Designing an antibody against RuvA

A proline in a glycine-rich loop is the landmark of this site on RuvA, the Holliday junction branch migration subunit, here from a Marinimicrobia bacterium. The binder is an antibody Fv.

Target sequence: MIESIKGILNKKDPTLAIIDVGGIRLGVNITLSTYEKLGDIDASIELLTYLNVREDIMELYGFFDSSERYLFKQLTSVNGIGPKSALNILSGTSPNSFKKNIINGDIGSLTSIPGIGTKTAKRIIIELKDKFIDGGETVDLGFQLDSNEKDTIDDVVKVLLSLGYNRNLIDKAVSKIATKEVLKDDLENIIKMTLKKL

Starting design: VH: QVQLQQSGAELVKPGASVKLSCKASGYTFTSGVMQWVKQRPGQGLEWIGEINTDNGEENYNQKFKGKATLTVDTSSSTAYMQLSSLTSEDSAVYYCANLGGVKLYWGQGTTLTVSS VL: DVVMTQTPLSLPVSLGDQASISCRSSQSLVDDDGNNYLHWYLQKPGQSPKLLIYKASNRASGVPDRFSGSGSGTDFTLKISRVEAEDLGVYFCSQNYVRPLTFGGGTKLEIK

Predicted structure:
């Protein structure tokens, strides 16, 4: 409903920002990570948002980037995790560590996040693990990949991303050169072959 | 301004139970986690556990399982800790704390004395 | 459990001296994004702990510039560049990376 808001930062604290939008002062619930990226009071700011509408409550949630908002939406999709709990969870961890612990099924590490007990950790893993694995970037090569071949492709993509190439161009280049035989070569050689197709 | 206002000092007999309270103000109570910490003279600080103030889920230090029970009342923005089967080892100052995020706040503490 | 080891246990100083307090954890407190979940508190006599430094190196609001925190992973240091009388008390490090939360044993800062 509301994609983002842009206005003047009127007040801030680690859980709430007040943003003045044309004379309307909106209270926006935020994460610690978003708080740390807010500018000074009276600066212009734009936050990506999520509007929670209930029978007797209208609450606005704000995020500095789309990655944080996506993770928030995924957390709120888990039965028993409301928007305020999701915000608290995101304030007590980091995005990469959190995703890794979910993918690995690491209950112990998840329960170390404030507000996550064993029941919630298990539910998070059951409901989100496959979404984060399936949402991972994969190249369609037209043949089945074993785990070693997937790791090799992931390493090639990672190196080329670090060199500044566009992901879409990388995927196209990999699809032109990757065969079962090529994927058995040394990583350096596969990267060189892929670079020739960029 | 965030405030955590704890209940007053308690003097209780061994074997009894006591329920300590912690009233929060200055923030949305259900957006946080309430934690409890024990401090005995010369013993330093021990984390007792925490309770999610939104969904009521508890997480205890194994040392305090069976000793402490954490609850919340969202309508009054109050967290509670019940200590059972009290002994002289339970005589301490008990703090509630909001130890999430950059605003790490502590209550003023409640002194519990278990008379011998 | 993560063991937090503070040294020294007692630190007598003269007013105006530099003070340095060490905290060592039995495992790394740094996450994949580089955050260190190590915090420093001061507890003055008869008071609750007050936050000085969060995430190893960030001063809490209202904390004087003479306080600084450093370190990463397992080894952390709190420094007071010029000790004042109001700095007396017990200093604790704490970690909130792994449950249960654990605290250092404390360092009593006292005037000679």
């Amino acid at each position: 409903m509301i994609e983002s808001i842009k206005g003047i930062l009127n007040k801030k604290d680690p859980t709430l920002a007040i943003i003045d939008v044309g004379g309307i002062r909106l209270g926006v619930n935020i994460t610690l990570s978003t708080y740390e990226k807010l500018g000074d009071i009276d600066a212009s700011i734009e936050l990506l948002t999520y509007l929670n509408v209930r029978e007797d409550i209208m609450e606005l949630y704000g995020f500095f980037d789309s990655s944080e908002r996506y993770l928030f939406k995924q957390l709120t999709s888990v039965n028993g995790i409301g928007p305020k709990s999701a915000l608290n969870i995101l304030s007590g961890t980091s995005p990469n560590s959190f995703k890794k612990n979910i993918i690995n099924g690491d209950i112990g590490s998840l329960t170390s996040i404030p507000g996550i007990g064993t029941k919630t950790a298990k539910r998070i893993i059951i409901e989100l693990k496959d979404k984060f694995i399936d949402g991972g970037e994969t190249v369609d090569l037209g043949f089945q990949l074993d785990s070693n071949e997937k790791d090799t492709i992931d390493d090639v993509v990672k190196v080329l991303l670090s060199l500044g190439y566009n992901r879409n161009l990388i995927d196209k280049a990999v699809s032109k050169i990757a065969t079962k035989e090529v994927l058995k070569d040394d990583l350096e050689n596969i990267i060189k072959m892929t670079l020739k197709k960029l | 301004q965030v405030q955590l206002q704890q209940s007053g000092a308690e003097l209780v007999k061994p074997g009894a139970s006591v329920k300590l309270s912690c009233k929060a103000s200055g923030y949305t109570f259900t957006s946080g986690v309430m934690q409890w910490v024990k401090q005995r003279p010369g013993q330093g600080l021990e984390w007792i556990g925490e309770i999610n103030t939104d969904n009521g889920e508890e997480n205890y230090n194994q040392k305090f399982k069976g000793k402490a029970t954490l609850t919340v009342d969202t309508s009054s923005s109050t967290a509670y800790m019940q200590l059972s089967s009290l002994t002289s080892e339970d005589s301490a100052v008990y703090y509630c704390a909001n130890l999430g995020g950059v605003k790490l706040y502590w209550g003023q503490g409640t002194t519990l004395t278990v008379s011998s | 459990d993560v063991v937090m080891t503070q040294t020294p246990l007692s630190l007598p100083v003269s007013l105006g001296d530099q003070a340095s307090i060490s905290c060592r954890s039995s495992q790394s407190l740094v996450d994949d994004d580089g955050n260190n979940y190590l915090h420093w508190y001061l507890q003055k006599p008869g008071q609750s702990p007050k936050l000085l430094i969060y995430k190893a190196s960030n001063r809490a609001s209202g904390v004087p510039d003479r306080f600084s925190g450093s370190g990463s992973g397992t080894d952390f240091t709190l420094k007071i560049s010029r000790v004042e009388a109001e700095d007396l008390g017990v200093y604790f490090c704490s970690q909130n990376y792994v449950r249960p939360l654990t605290f250092g044993g404390g360092t009593k800062l006292e005037i000679k």

All structures and binding outcomes here come from computed predictions of the interface, and none is measured. Residues marked HC or LC belong to the antibody's heavy or light chain, numbered sequentially along each; unmarked residues, such as the landmark Pro114, are the target's. Each variant is built from, and compared with, the best design so far.

1. We begin with HC Glu50 to Ala, HC Glu57 to Leu and LC Asp33 to Glu. HC Glu50 grazes the Pro114 loop, HC Glu57 hydrogen-bonds to Gly117 and Thr120, and LC Asp33 bonds to Ser94 and Asn96. Predicted affinity decreases, and the starting design stays. The variant cannot be placed reliably. Lost hydrogen bonds are a plausible cause, but no single mutation can be blamed.

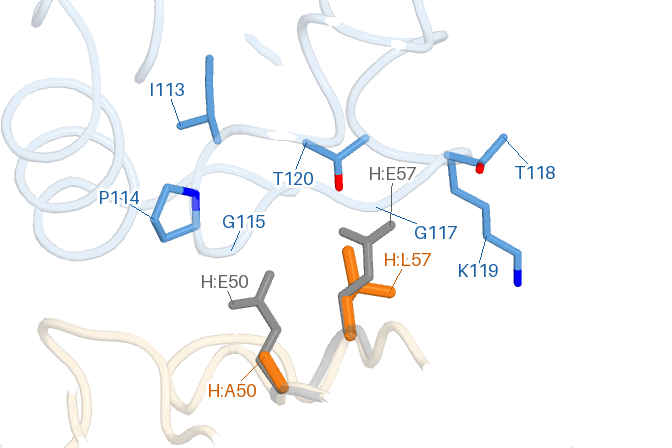
HC Glu57 to Leu and HC Glu50 to Ala, overlaid on the earlier pose near Pro114, Gly117 and Thr120, with old side chains gray, new ones orange and target residues blue. The close-ups each come from a single predicted structure, whose polar contacts are dashed; some don't hold up in repeat predictions, and the text doesn't count them.

2. HC Asn59 to Phe replaces a CDR-H2 amide that bonds to the Thr111 backbone. Predicted affinity falls, so Asn stays. No dependable pose emerges, perhaps because a bulky ring cannot satisfy an exposed backbone group.

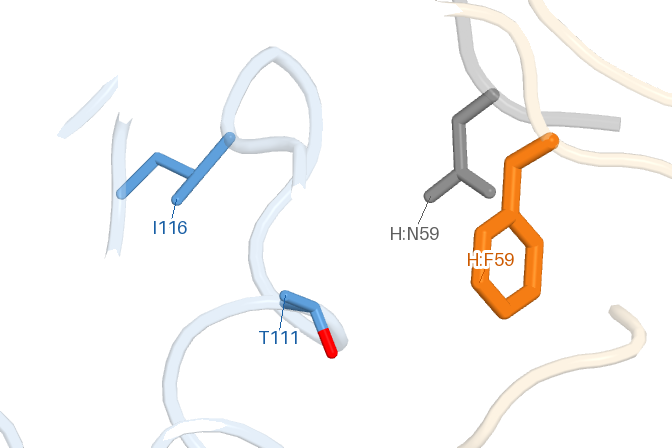
HC Asn59 to Phe, beside Thr111 and Ile116.

3. In CDR-H1, HC Ser31 to Lys lengthens a residue that brushes Lys84 and Asn88. The result is lower predicted affinity, and the mutation is dropped. The binding mode becomes uncertain; extra bulk and a positive charge beside Lys84 may both contribute.

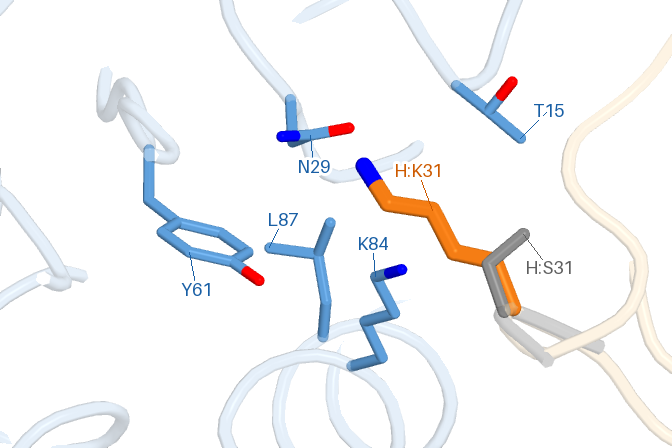
HC Ser31 to Lys, overlaid on the earlier pose near Lys84 and Leu87.

4. Next door, HC Gly32 to Glu adds a side chain where there is only faint contact with Asn88. Predicted affinity decreases and Gly remains. With no trustworthy pose, we can only suspect that the loop needs glycine's small size or flexibility.

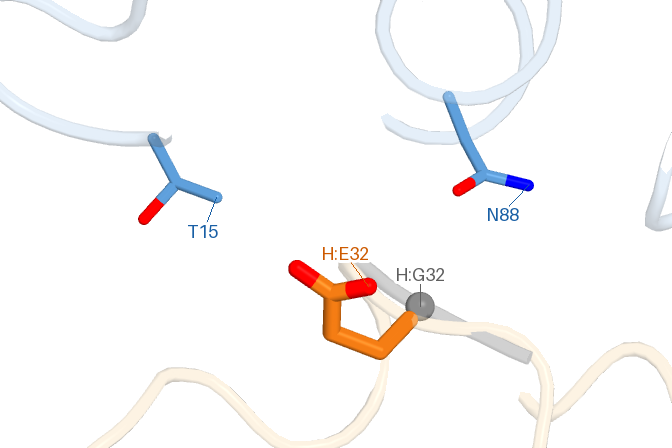
HC Gly32 to Glu, overlaid on the earlier pose near Thr15 and Asn88.

5. HC Asp54 to Glu extends a CDR-H2 acid that hydrogen-bonds to Ser85. Predicted affinity increases, making this the best design so far. The bond survives, and HC Lys103 now rests against Asp13. The extra methylene may let the carboxylate reach the start of the Ser85 helix more comfortably.

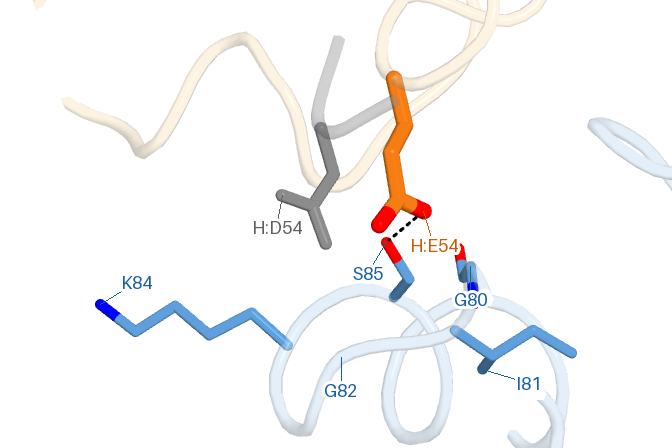
HC Asp54 to Glu, with Gly82, Lys84 and Ser85.

6. Now consider HC Ser31 to Tyr. The serine at this stage lies against Lys84 and bonds to Asn88 through its own backbone. Predicted affinity drops, and Ser is retained. Tyr keeps both contacts, but HC Glu57 loses its bond to Gly117 and HC Val102 leaves Leu32. As with Lys, a larger side chain seems to disturb the fit.

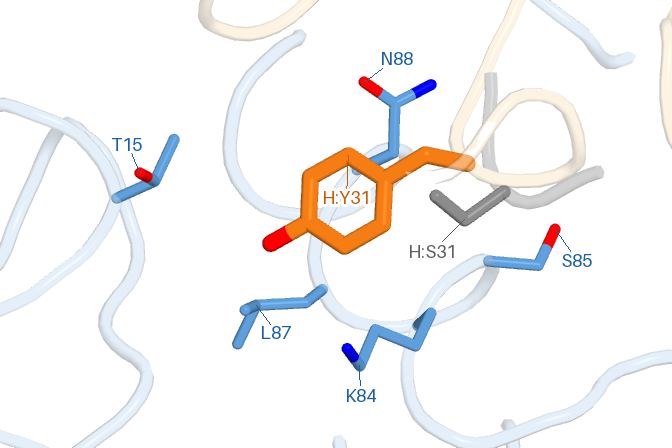
HC Ser31 to Tyr, with Lys84 and Asn88.

7. LC Asp33 to Glu is tested alone. This CDR-L1 aspartate bonds to the Ser94 and Asn96 side chains and the backbone of Asn96 and Ser97. Predicted affinity decreases sharply, so Asp stays. No reliable pose is found. Since the charge is unchanged, length probably matters: the shorter acid suits this network at the start of a helix.

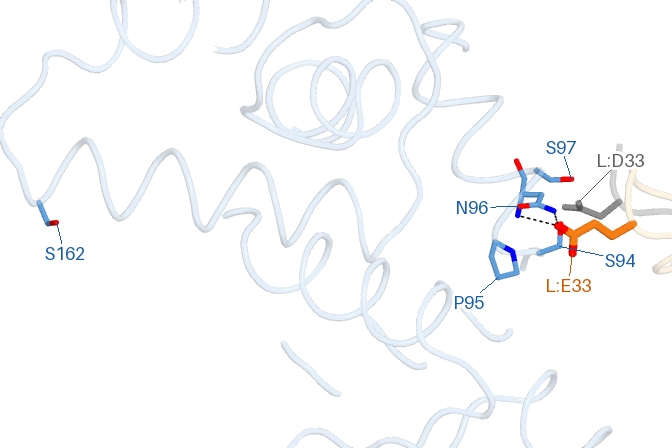
LC Asp33 to Glu, with Ser94, Asn96 and Ser97.

8. HC Gly100 to Phe, in CDR-H3, comes with LC Asn96 to Thr, in CDR-L3. The glycine skims Asn88 and Pro114, and the asparagine skims Ser112. Predicted affinity rises, and both are carried forward. HC Phe100 meets Thr15, while LC Thr96 remains peripheral. HC Asn52 and HC Glu54 gain bonds to Ser85, though some contacts elsewhere lapse. Burial of the ring is an appealing explanation, but the pair is never separated.

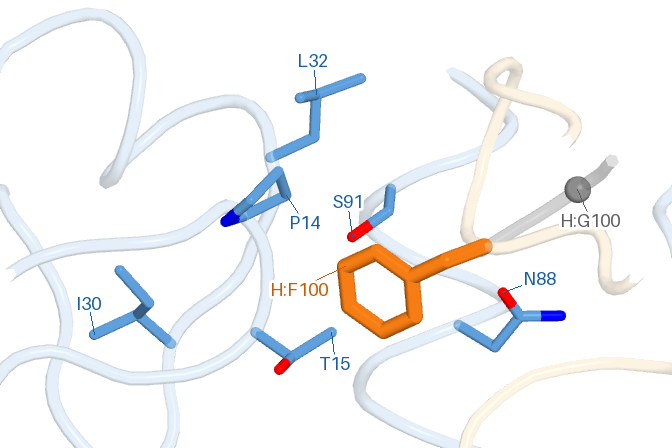
HC Gly100 to Phe, with the old binder overlaid on the new pose near Pro14, Thr15 and Leu32.

9. This variant combines HC Glu57 to Arg, LC Tyr54 to Leu and LC Val98 to Met. HC Glu57 bonds to Gly117 and Thr120, framework LC Tyr54 lies on Leu32 and bonds to Glu36, and LC Val98 hardly reaches Ser112. A large decrease in predicted affinity follows, and all are discarded. The complex cannot be modelled with confidence. Removing either the acid or the tyrosine hydroxyl could be responsible.

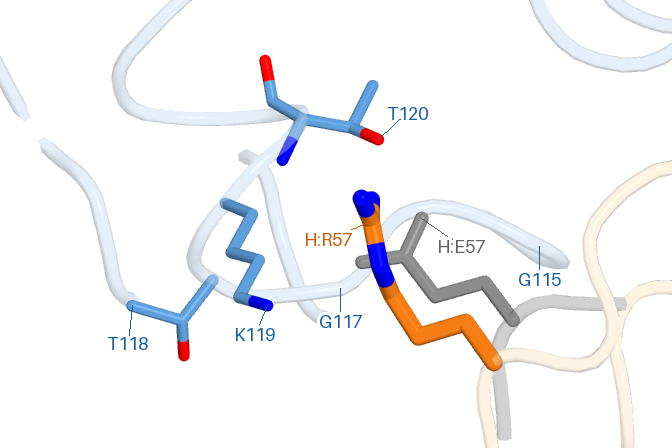
HC Glu57 to Arg, overlaid on the earlier pose near Gly117, Lys119 and Thr120.

10. LC Asn58 to Lys alters a CDR-L2 residue with no lasting target contact. Predicted affinity increases, and Lys is adopted. It forms a salt bridge with Glu36, although HC Lys103 loses touch with Leu32. The long, positive side chain probably helps by reaching an acid that Asn could not.

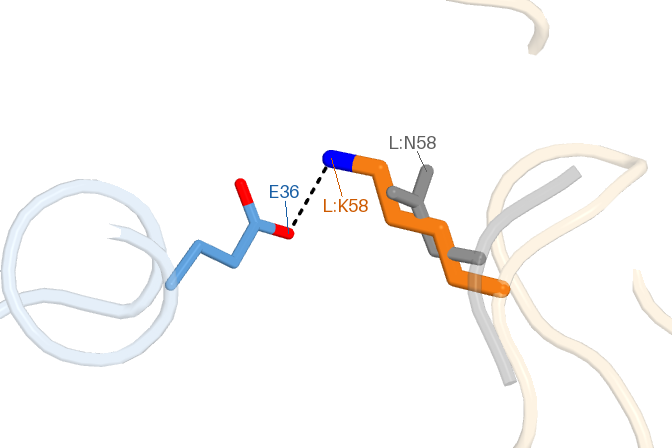
LC Asn58 to Lys, beside Glu36.

11. Here the mutations are HC Val33 to Ile, HC Glu50 to Lys and LC Asp33 to Leu. HC Val33 covers Pro114 and Gly115, HC Glu50 touches Pro114 and bonds to the Gly115 backbone, and LC Asp33 holds Ser94 and Asn96. Predicted affinity falls steeply, and none is kept. There is no credible pose. Leu cannot reproduce the aspartate's bonds, but the heavy-chain mutations may also hurt.

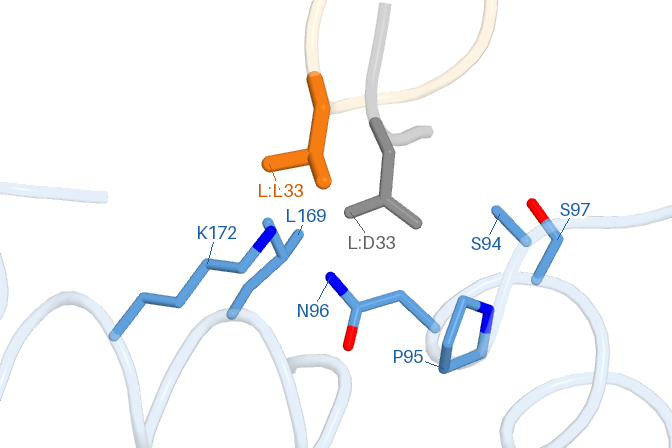
LC Asp33 to Leu, overlaid on the earlier pose near Ser94, Asn96 and Ser97.

12. LC Val98 to Gln puts a polar group at a position in marginal contact with Ser112. Predicted affinity is essentially unchanged, and Val stays for now. Gln is just as marginal, suggesting that this side chain contributes little.

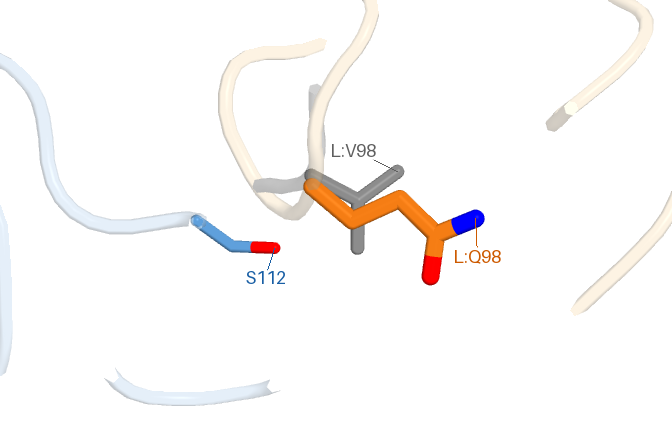
LC Val98 to Gln, beside Ser112.

13. HC Thr28 to Ile, HC Leu99 to Tyr and LC Val98 to Ser arrive together. HC Leu99 sits against Pro114, while the other two graze Lys84 and Ser112, respectively. Predicted affinity decreases, so the set is dropped. HC Ile28 leans on Lys84, HC Tyr99 still meets Pro114, and LC Ser98 stays peripheral. HC Asn55 loses its bond to Gly80 and LC Tyr37 leaves Thr93, hinting at a shifted fit that cannot be traced to one mutation.

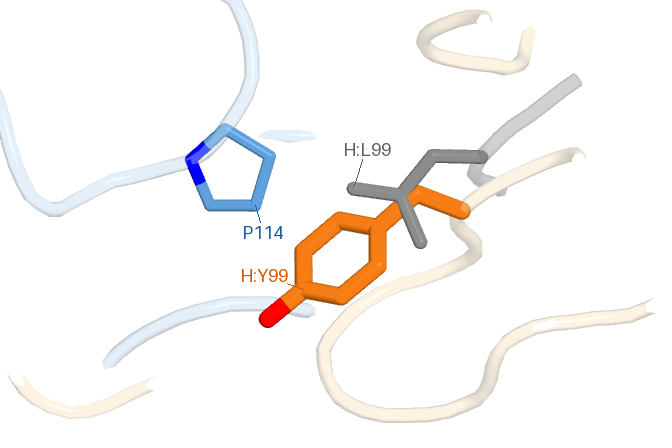
HC Leu99 to Tyr, beside Pro114.

14. In CDR-L3, LC Arg99 to Leu replaces a residue that touches Ser112 and bonds to the backbone of Thr111 and Ile113. Predicted affinity goes up, giving a new best design so far. Leu nestles against Ser112, Ile113 and Pro114, and its backbone bonds to that of Ser112. Other contacts rearrange, with HC Val33 leaving Pro114. A compact hydrophobic group appears to suit this loop better than a flexible charge that is costly to bury.

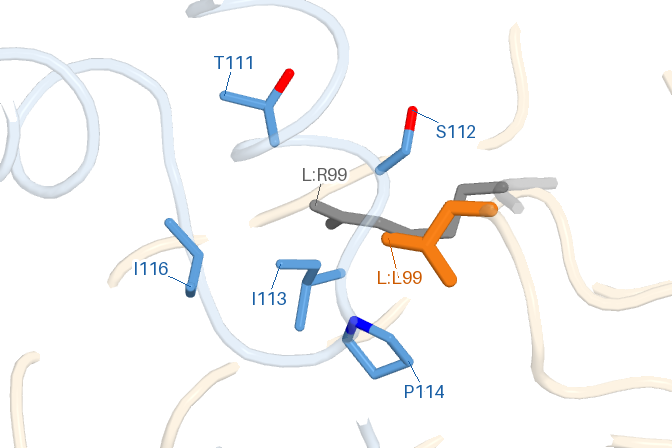
LC Arg99 to Leu, with Ser112, Ile113 and Pro114.

15. HC Gly56 to Asp and HC Lys103 to Ile accompany a second try of LC Val98 to Gln. HC Gly56 has no stable contact, HC Lys103 touches Pro14, and LC Val98 now rests on Ser112. Predicted affinity increases, and all three are kept. Neither new heavy-chain residue holds the target, and LC Gln98 only brushes Ser112. HC Thr30 and HC Glu54 gain contact with Lys84, while bonds to Gly80 and Asn88 disappear. The contacts offer no clear explanation, so the effect may be indirect.

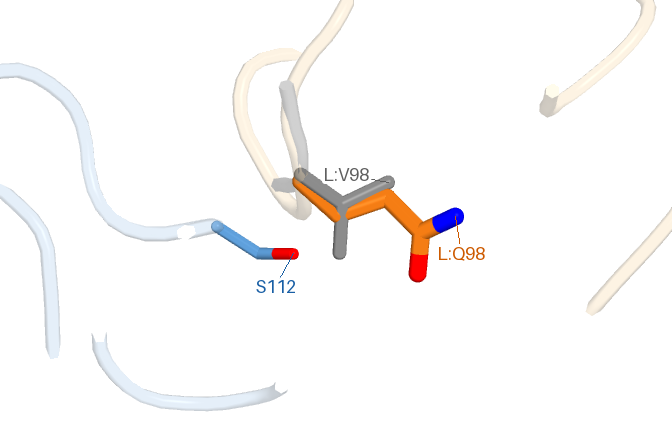
LC Val98 to Gln, beside Ser112.

16. HC Glu54 to Phe replaces an acid that now bonds to the backbone of Gly82, Lys84 and Ser85, and to the Ser85 hydroxyl. Predicted affinity declines, and Glu stays. The ring lies along Gly80, Ile81 and Gly82 without those bonds, and HC Asn52 also loses its bond to Ser85. Nonpolar contact apparently cannot replace a carboxylate facing the free backbone amides at a helix's start.

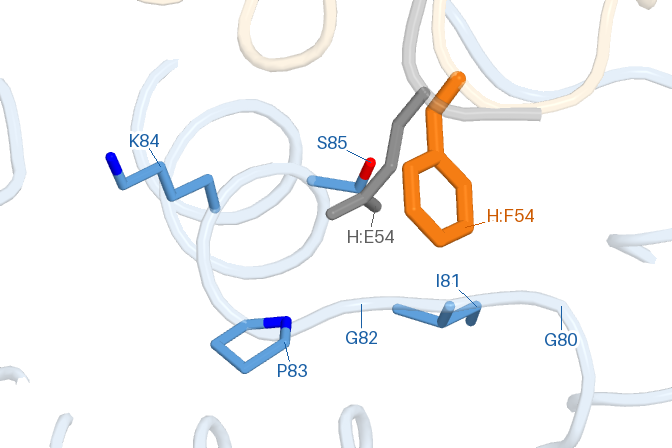
HC Glu54 to Phe, with Gly80, Ile81, Gly82 and Ser85.

The best design overall is variant 15, with far higher predicted affinity than the start and a confidently modelled interface. It carries HC Glu54, HC Asp56, HC Phe100 and HC Ile103, with LC Lys58, LC Thr96, LC Gln98 and LC Leu99.

Final design: VH: QVQLQQSGAELVKPGASVKLSCKASGYTFTSGVMQWVKQRPGQGLEWIGEINTENDEENYNQKFKGKATLTVDTSSSTAYMQLSSLTSEDSAVYYCANLFGVILYWGQGTTLTVSS VL: DVVMTQTPLSLPVSLGDQASISCRSSQSLVDDDGNNYLHWYLQKPGQSPKLLIYKASKRASGVPDRFSGSGSGTDFTLKISRVEAEDLGVYFCSQTYQLPLTFGGGTKLEIK

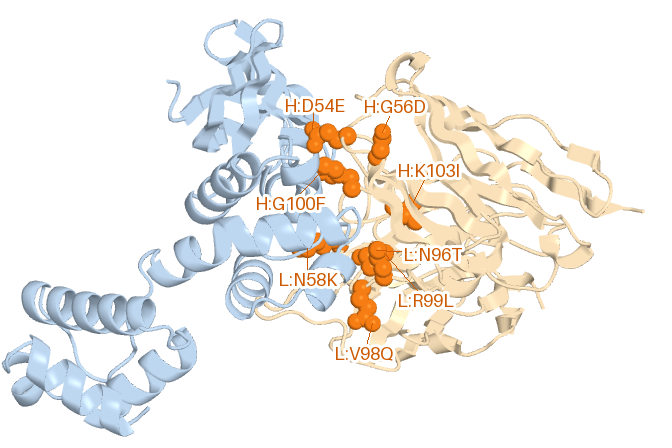
The whole final complex, with the target pale blue, the binder pale orange and side chains that differ from the start as orange spheres.

For this target, the predictions favor acids of the right length facing exposed backbone and hydroxyl groups: HC Glu54 at Gly82 to Ser85, and LC Asp33 at Ser94 and Asn96. HC Glu50 and HC Glu57 play similar roles at Gly115, Gly117 and Thr120, though neither is tested alone. Opposite charges pair at the edges, with LC Lys55 and LC Lys58 at Glu36 and LC Asp32 at Lys100.

They also favor hydrophobic side chains in between. LC Leu99 and HC Leu99 cover Pro114, and in the final model HC Phe100 fills a patch including Pro14, Thr15, Leu32 and Leu87. LC position 98 accepts either Val or Gln.

The predictions argue against enlarging HC Ser31 or HC Gly32, lengthening LC Asp33, and trading the hydrogen bonds of HC Glu54 or HC Asn59 for an aromatic ring.